# Minibinder variants against an alphaproteobacterial TIGR02444 family protein

Target, a TIGR02444 family protein from Alphaproteobacteria (possibly one domain of it): MEEEFWEYSKKIYAQSYTSFLWLQDRRSLDVNLLLFCYWLGKKGRRLSIEEVNRCCENVKSLRQQFIVPLRSSRRFLKDIDLPTDYEKLKKAILDVELEGERIEQRILVASLPDILVEGKVAEGEYILIMHYNILKYLEHEKISFDKAIKSTFNEIALSLFPNLSQKVFNQSFL

Starting minibinder, 63 residues: MTEEDKKFYEYAKRFIRFMKKQLKKGDFPSALAYLVYRELKKAVKKMKGDGYKFDGMEELLSD

Modelled complex:
Amino acid sequence: MEEEFWEYSKKIYAQSYTSFLWLQDRRSLDVNLLLFCYWLGKKGRRLSIEEVNRCCENVKSLRQQFIVPLRSSRRFLKDIDLPTDYEKLKKAILDVELEGERIEQRILVASLPDILVEGKVAEGEYILIMHYNILKYLEHEKISFDKAIKSTFNEIALSLFPNLSQKVFNQSFL
Amino acid sequence: MTEEDKKFYEYAKRFIRFMKKQLKKGDFPSALAYLVYRELKKAVKKMKGDGYKFDGMEELLSD
């Protein structure tokens, strides 16, 4: 389960990296939570608000006390004039940060006991379930579903489902 | 050369070029981006070793 989530995450991130980075940097969203919403949607699994609250709470300490500070430290190195040590140290921090991201994914999977059941979903329904999950996560974060956020999730949806009809996309977006 | 190989190479090319642009600015935007960048470069290098000839392949692998 954790390995399947990790491999899916890399694939989806590669297809929509600018959108995920924008959501992380401009809206302070956790990319792992977003990827989890997409992965669960692919499995036909809807998240309740209570389940989202539990998932977010279970990863909160790791994210706030370890991952985010490492990211800040790595980004600070961009501003230091130490060319000989710069790339080696930055790479070491990236490797540790990455292990933190992987641990977070294991915690998320462990927070939902029913993920192992994969339902069959009609091709046009995956995006509906994915967006249902994302809306629950945004509700937890108390983030307004503004035009910029909607546009960014539309870009991800088109990358995931390039052949979906505009009617299905319109029904899946607020 | 299959259609799958062409599609893979096209998205790998876009991602690697994006990352090279960020690296030129002295930034890795995320740890996941760094991992995917390494994996895609390895995959393109394997394609070259297998005899694939795509436009821009040498530029993508240079660093």
């Amino acid at each position: 389960m954790e390995e399947e989530f990790w491999e899916y995450s890399k694939k989806i991130y590669a297809q929509s990296y600018t959108s995920f980075l924008w959501l992380q940097d401009r809206r302070s969203l956790d990319v792992n939570l977003l990827l989890f919403c997409y992965w669960l949607g692919k499995k036909g699994r809807r998240l309740s608000i209570e389940e989202v609250n539990r998932c977010c709470e279970n990863v909160k300490s790791l994210r706030q006390q370890f991952i985010v500070p490492l990211r800040s430290s790595r980004r600070f190195l961009k501003d230091i004039d130490l060319p000989t040590d710069y790339e080696k140290l930055k790479k070491a921090i990236l490797d540790v940060e990455l292990e933190g991201e992987r641990i977070e994914q294991r915690i998320l999977v462990a927070s939902l006991p029913d993920i192992l059941v994969e339902g069959k979903v009609a091709e046009g329904e995956y995006i509906l379930i994915m967006h249902y999950n994302i809306l629950k996560y945004l509700e937890h974060e108390k983030i307004s579903f503004d035009k910029a956020i909607k546009s960014t999730f539309n870009e991800i949806a088109l990358s995931l489902f390039p052949n979906l009809s505009q009617k299905v996309f319109n029904q899946s977006f607020l | 050369m299959t259609e799958e190989d062409k599609k893979f190479y096209e998205y790998a090319k876009r991602f690697i070029r994006f990352m090279k642009k960020q690296l030129k600015k002295g930034d890795f935007p995320s740890a996941l981006a760094y991992l995917v960048y390494r994996e895609l470069k390895k995959a393109v290098k394997k394609m070259k070793g297998d005899g694939y000839k795509f436009d821009g392949m040498e530029e993508l692998l240079s660093d």

The site is helical. Binder helix 1 rests on target Y13, A14, Y17, T18 and L21, and the following loop meets the basic target residues R74, R75, K78 and K90. Helix 2 lies between target W6 and K10 on one side and target L94 and L98 on the other.

All structures and outcomes here come from prediction and scoring of the complexes, not from measurement. Each mutant is made from, and compared with, the working design, the best so far. Residues belong to the binder unless marked as the target's.

## The helical faces and the end of the loop

Y11I+S30A replaces a tyrosine lying against target A14 and a loop serine hydrogen-bonded to target Y13. The mutant scores far below the starting design, which is retained. It cannot be placed reliably on the target. Loss of either the ring or the serine hydroxyl could be responsible.

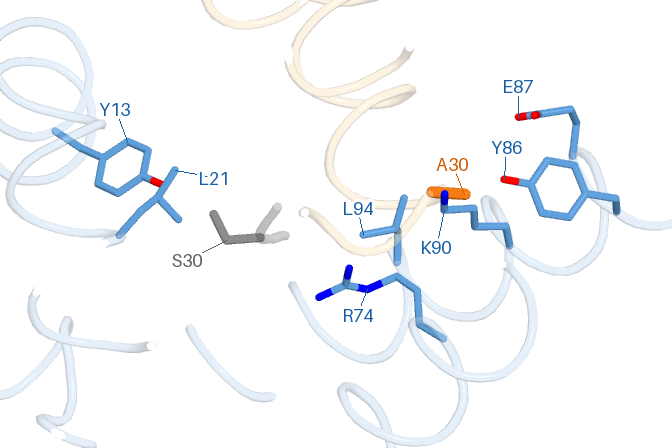
S30A is overlaid on the earlier design's pose, with the old side chain gray, the new one orange and target residues, including Y13 and R74, blue. Only one of the repeated predictions is pictured each time, with dashes for its possible hydrogen bonds; some don't hold up in repeat predictions, and the text doesn't count them.

A31I enlarges a helix 2 residue that sits against target E97 and L98. It too scores far below the working design, and its binding mode is uncertain. A branched side chain probably does not fit where the two proteins approach so closely.

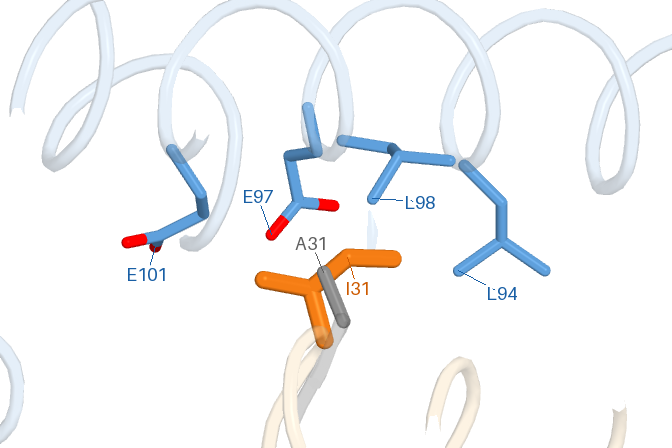
A31I is shown with target L94, E97, L98 and E101.

E39D shortens the helix 2 acid that lies along target K10 and forms a salt bridge with it. This mutant scores far above the start and becomes the working design. D39 keeps the bridge, and hydrogen bonds appear from the P29 backbone to target Q24, the A31 backbone to target E97, and Y34 to target K91. R38 loses its bridge to target D95. The shorter link may let the binder seat more closely.

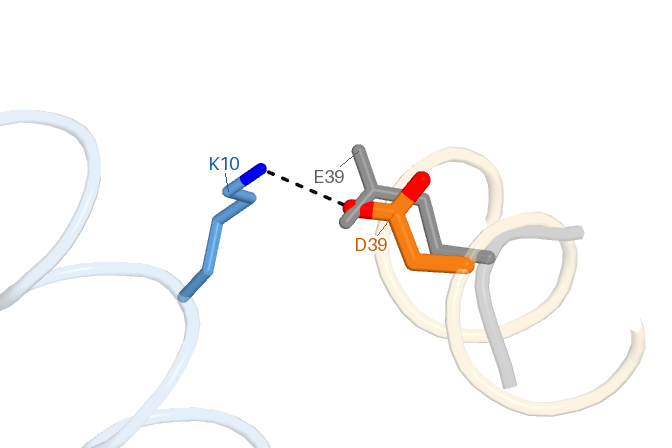
E39D is shown beside target K10.

F15I+A33G+V36A trims F15, which covers target Y13, A14 and Y17; A33, which touches target Y13; and V36, which meets target K10 and A14. The result falls far below the working design, with no dependable model of the complex. Lost nonpolar surface and a helix-loosening glycine are both plausible causes.

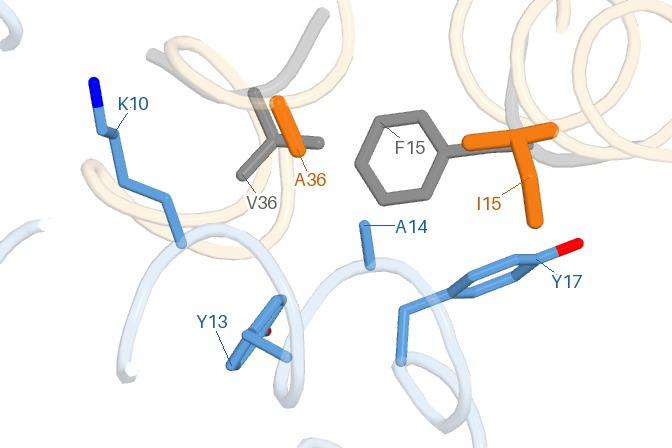
F15I and V36A appear with target K10, Y13, A14 and Y17.

F15Y+L35A adds a hydroxyl to that same helix 1 ring and shortens a leucine touching target W6, K10 and L98. It scores above the working design, and both mutations are carried forward. Y15 retains the ring's partners, A35 still reaches target W6, and L32 picks up target K10, while S30 loses its hydrogen bond to target Y13. Helix 2 may settle better with less bulk, although the gain could come from either mutation.

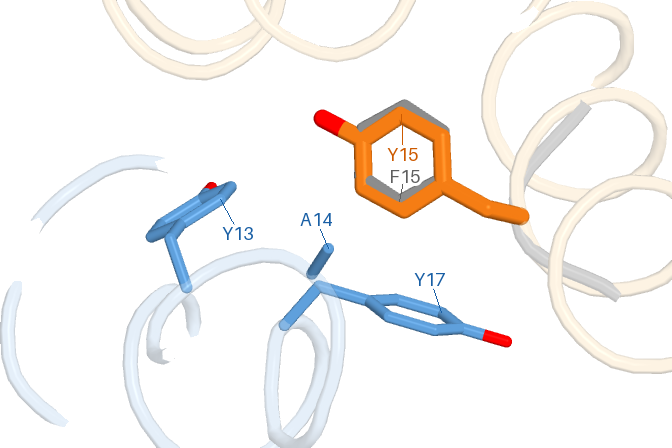
F15Y appears with target Y13, A14 and Y17.

F18L+V36Y+D39Q alters the ring on target Y17, T18 and L21, the valine on target K10 and A14, and the acid paired with target K10. The combination scores far below the working design. L18 keeps only target Y17, Y36 adds target K11, and Q39 trades the salt bridge for a hydrogen bond. Reduced coverage by helix 1 and the missing charge pair may both contribute.

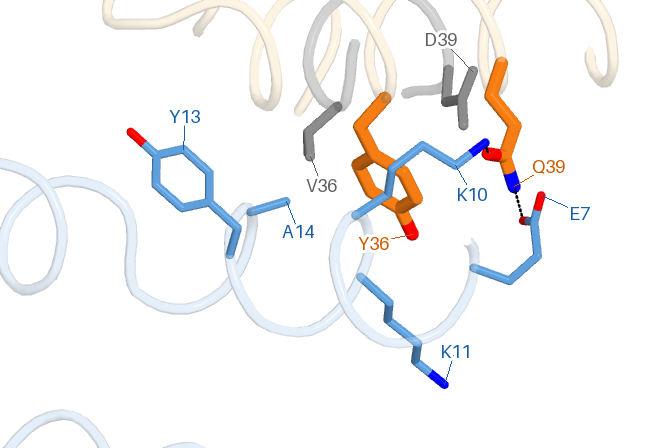
V36Y and D39Q are drawn with target E7, K10, K11, Y13 and A14.

## The rim of the interface

Y11M+L23K+G49D changes the tyrosine on target A14 and two residues with no consistent target partner. Scoring above the working design, it takes over with all three mutations. M11 only grazes target A14 and D49 makes no lasting contact, but K23 forms a salt bridge with target E87. That pair is a plausible source of the gain, though it is not tested alone.

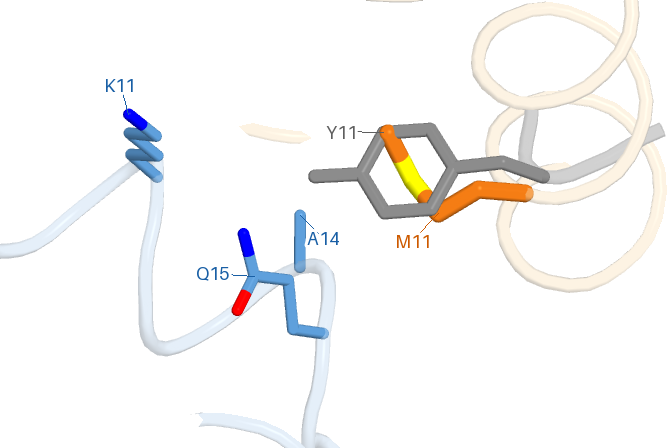
Y11M is drawn with target K11, A14 and Q15.

In K25E+R38L, the outgoing lysine just brushes target K78, and the arginine target L98. The mutant scores about level with the working design and is not adopted. E25 remains marginal, L38 has no stable partner, and D39 adds packing against target K10. Both mutated positions seem peripheral.

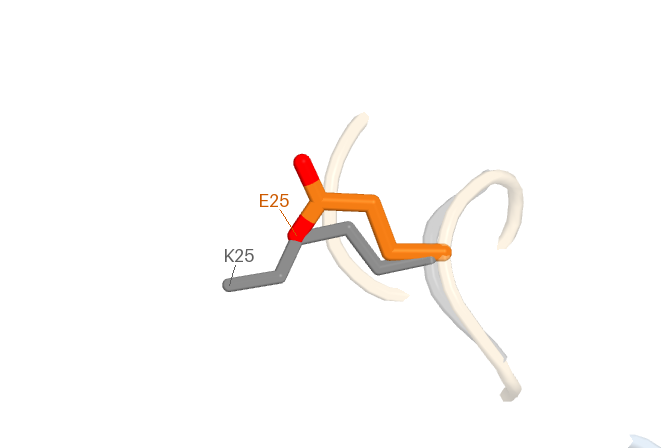
K25E is shown with no target residue near enough to draw.

## Helix 2 and its neighbors

L32M+A35L+V44F modifies L32, which lies on target W6, K10 and Y13; A35, now touching target W6 and L98; and V44, outside the interface. It scores below the working design. M32 keeps the same partners, L35 regains target K10, and F44 stays uninvolved, while V36 loses target Y13. Extra bulk may shift helix 2, but the contacts identify no clear cause.

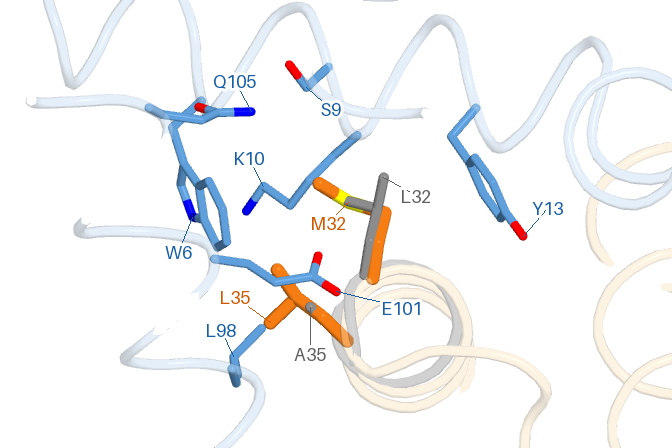
L32M and A35L are shown among target residues including W6, K10, Y13 and L98.

R14K+S30A replaces two residues whose contacts are by now faint: R14 with target Y17, and S30 with a pocket that includes target Y13, Q24 and R74. The score is essentially unchanged, so the working design stands. Both replacements touch just as lightly, and M19 gains target Y17. Alanine may be tolerated here because the serine's hydrogen bond is already absent, so this does not settle its role in Y11I+S30A.

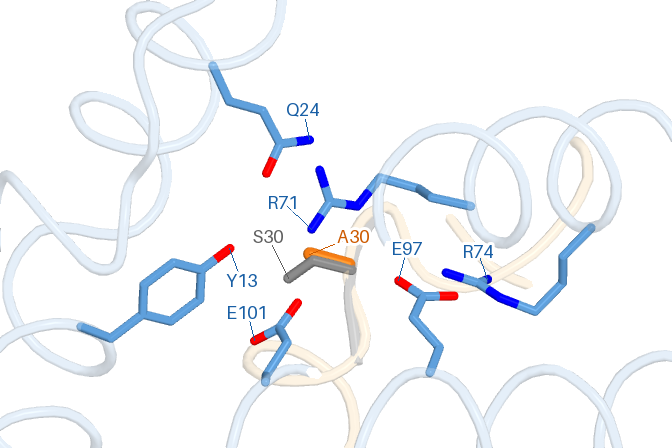
S30A is shown with target Y13, Q24, R71, R74, E97 and E101.

M11E+Y34I+A35L changes the methionine grazing target A14, the tyrosine across target K91 and L94, and the alanine on target W6 and L98. This mutant lands far below the working design. E11 has no regular partner, I34 keeps only target L94, and L35 again reaches target K10. R38 comes near the like-charged target K91, and loop residues G26, D27 and F28 lose contacts. Removing the ring, enlarging position 35, or both may unseat the loop.

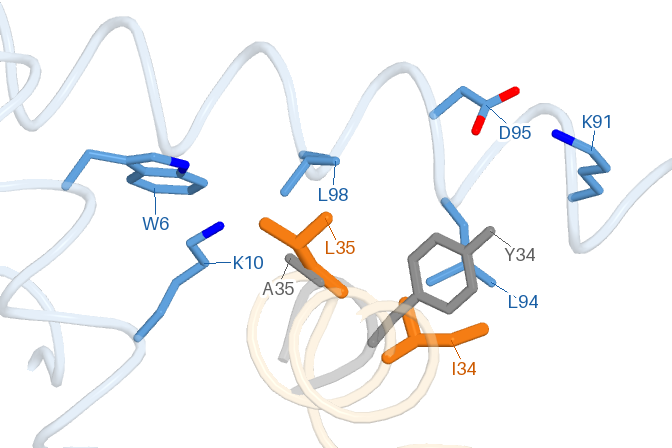
A35L and Y34I appear with target W6, K10, K91, L94, D95 and L98.

L32F puts a ring in place of the leucine on target W6, K10 and Y13. It scores on a par with the working design, which keeps leucine. F32 additionally reaches target S9 and target L35, and S30 meets target R71. The pocket apparently has room to spare, but filling it brings no predicted advantage.

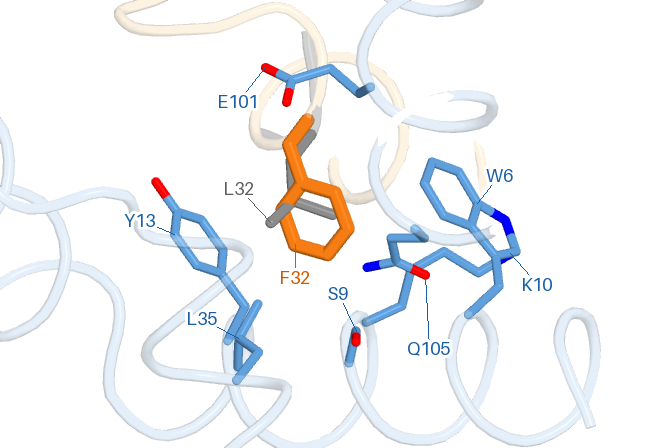
L32F appears among target residues including W6, S9, K10, Y13 and L35.

## The loop and the basic patch

P29D+Y34E makes acids of the proline, which touches target L21 and hydrogen-bonds through its backbone to target Q24, and the tyrosine on target K91 and L94. The pair scores far below the working design. Salt bridges form from D29 to target R75 and from R38 to target D95, but E34 keeps only target L94, D27 loses target R74, and G26 loses its backbone bond to target K90. The new charge pairs seemingly cannot replace the shape and packing of the original residues.

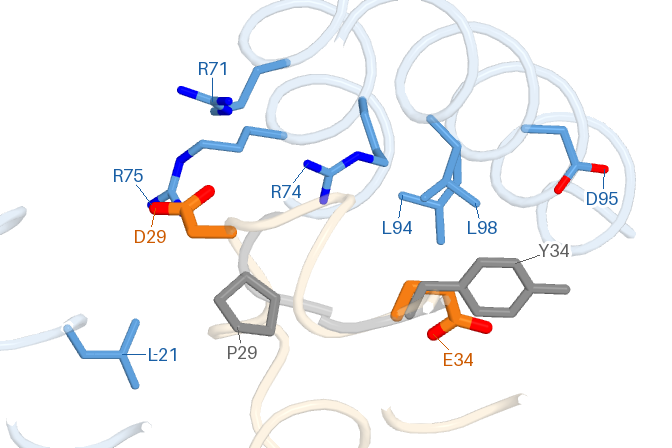
P29D and Y34E are drawn with target residues including L21, R74, R75 and L94.

D27K+A33F reverses the charge of D27, which lies against target R74 and K90 and forms a salt bridge with the arginine, and enlarges the alanine on target Y13. Its score is far below that of the working design. K27 merely skims target K78, F33 spreads over target Y13 and Y17, and backbone hydrogen bonds to target K90, Q24 and E97 disappear. Charge repulsion, crowding by the ring, or both could explain this.

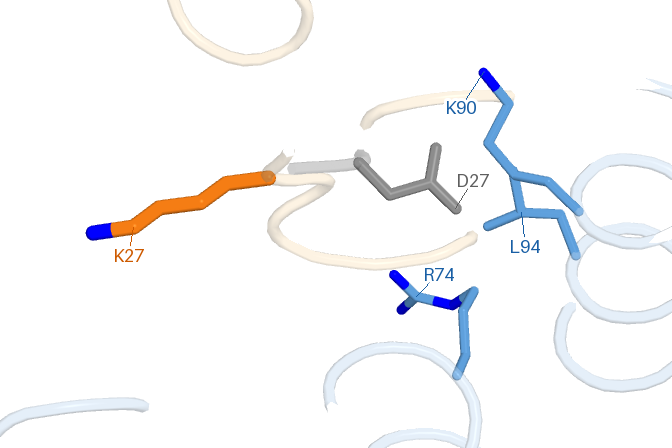
D27K is drawn with target R74, K90 and L94.

Y15R+F18M+D27E replaces the rings covering the target's Y13 to L21 stretch and lengthens the acid paired with target R74. It also scores far below the working design. R15 touches target A14 and Q15, and M18 only target Y17. E27 bridges to target K90 instead, but approaches the like-charged target E87. Lost aromatic packing and a displaced acid are the likely costs.

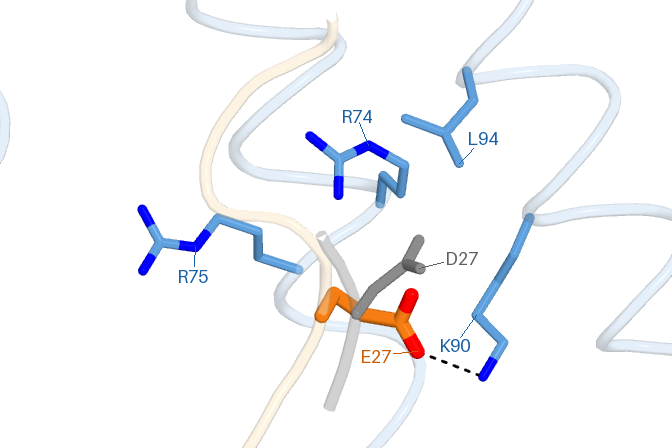
D27E is shown with target R74, R75, K90 and L94.

R14F+Y15W+D27Y places new aromatics at the arginine brushing target Y17, the tyrosine on target Y13, A14 and Y17, and the aspartate paired with target R74. The mutant comes in far below the working design. F14 finds no lasting contact, W15 misses target Y13, and Y27 lies on target K90 and L94 without a salt bridge. F18 also leaves target T18 and L21, suggesting that helix 1 shifts as the loop loses its charge pair.

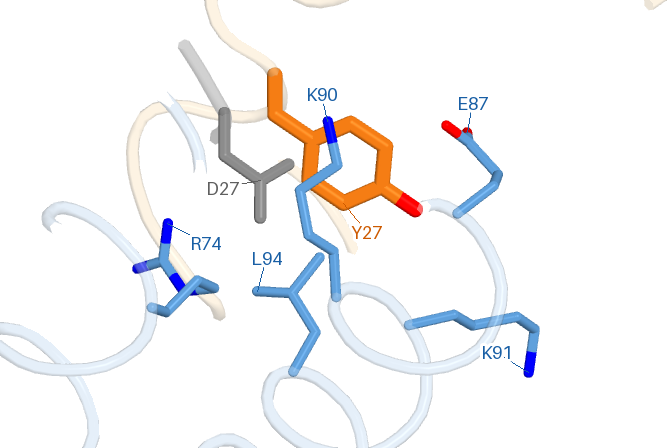
D27Y is shown with target R74, E87, K90, K91 and L94.

F28Y adds a hydroxyl to a loop residue that rests on target L94 and hydrogen-bonds through its backbone to target R74. It scores about the same as the working design and is not kept. Both interactions persist, while K23 comes near the like-charged target K90. The hydroxyl appears to add little.

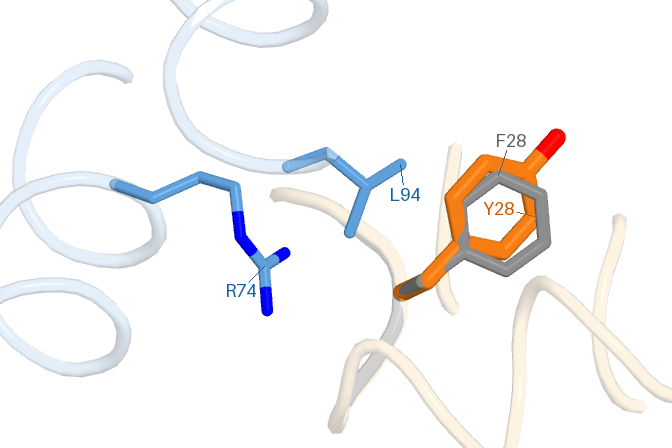
F28Y appears beside target R74 and L94.

## The interface as a whole

The best design carries Y11M+F15Y+L23K+L35A+E39D+G49D. It scores far above the start, and its interface is predicted with confidence.

Final sequence: MTEEDKKFYEMAKRYIRFMKKQKKKGDFPSALAYAVYRDLKKAVKKMKDDGYKFDGMEELLSD

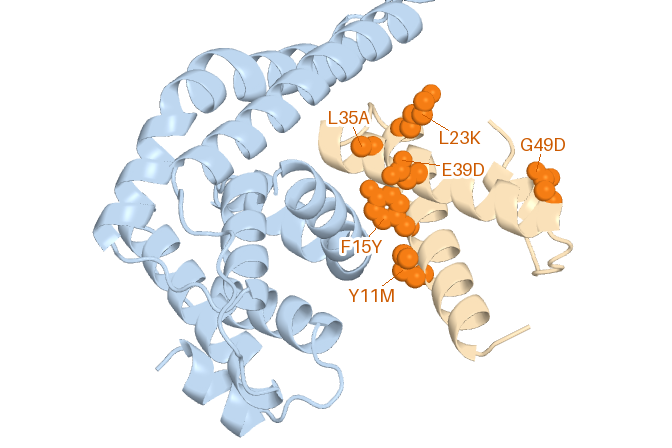
The final complex is shown with the target pale blue, the binder pale orange and side chains that differ from the start as orange spheres.

On helix 1, the predictions favor tyrosine or phenylalanine at 15 and phenylalanine at 18, covering target Y13, A14, Y17, T18 and L21. A lysine at 23 may help by pairing with target E87. In the loop, they favor aspartate at 27 for target R74, with G26, an aromatic residue at 28 and P29 making backbone hydrogen bonds.

On helix 2, single mutations give the clearest preferences: alanine over isoleucine at 31, and aspartate over glutamate at 39, opposite target K10. Leucine and phenylalanine serve about equally at 32. Combined mutations suggest, less firmly, alanine at 33 and 35, valine at 36, and tyrosine at 34 across target K91 and L94.

The predictions argue against adding bulk where helix 2 lies close to the target, removing the rings at 15, 18 or 34, and replacing the short acids at 27 or 39. They also disfavor new salt bridges gained at the expense of the loop's fit.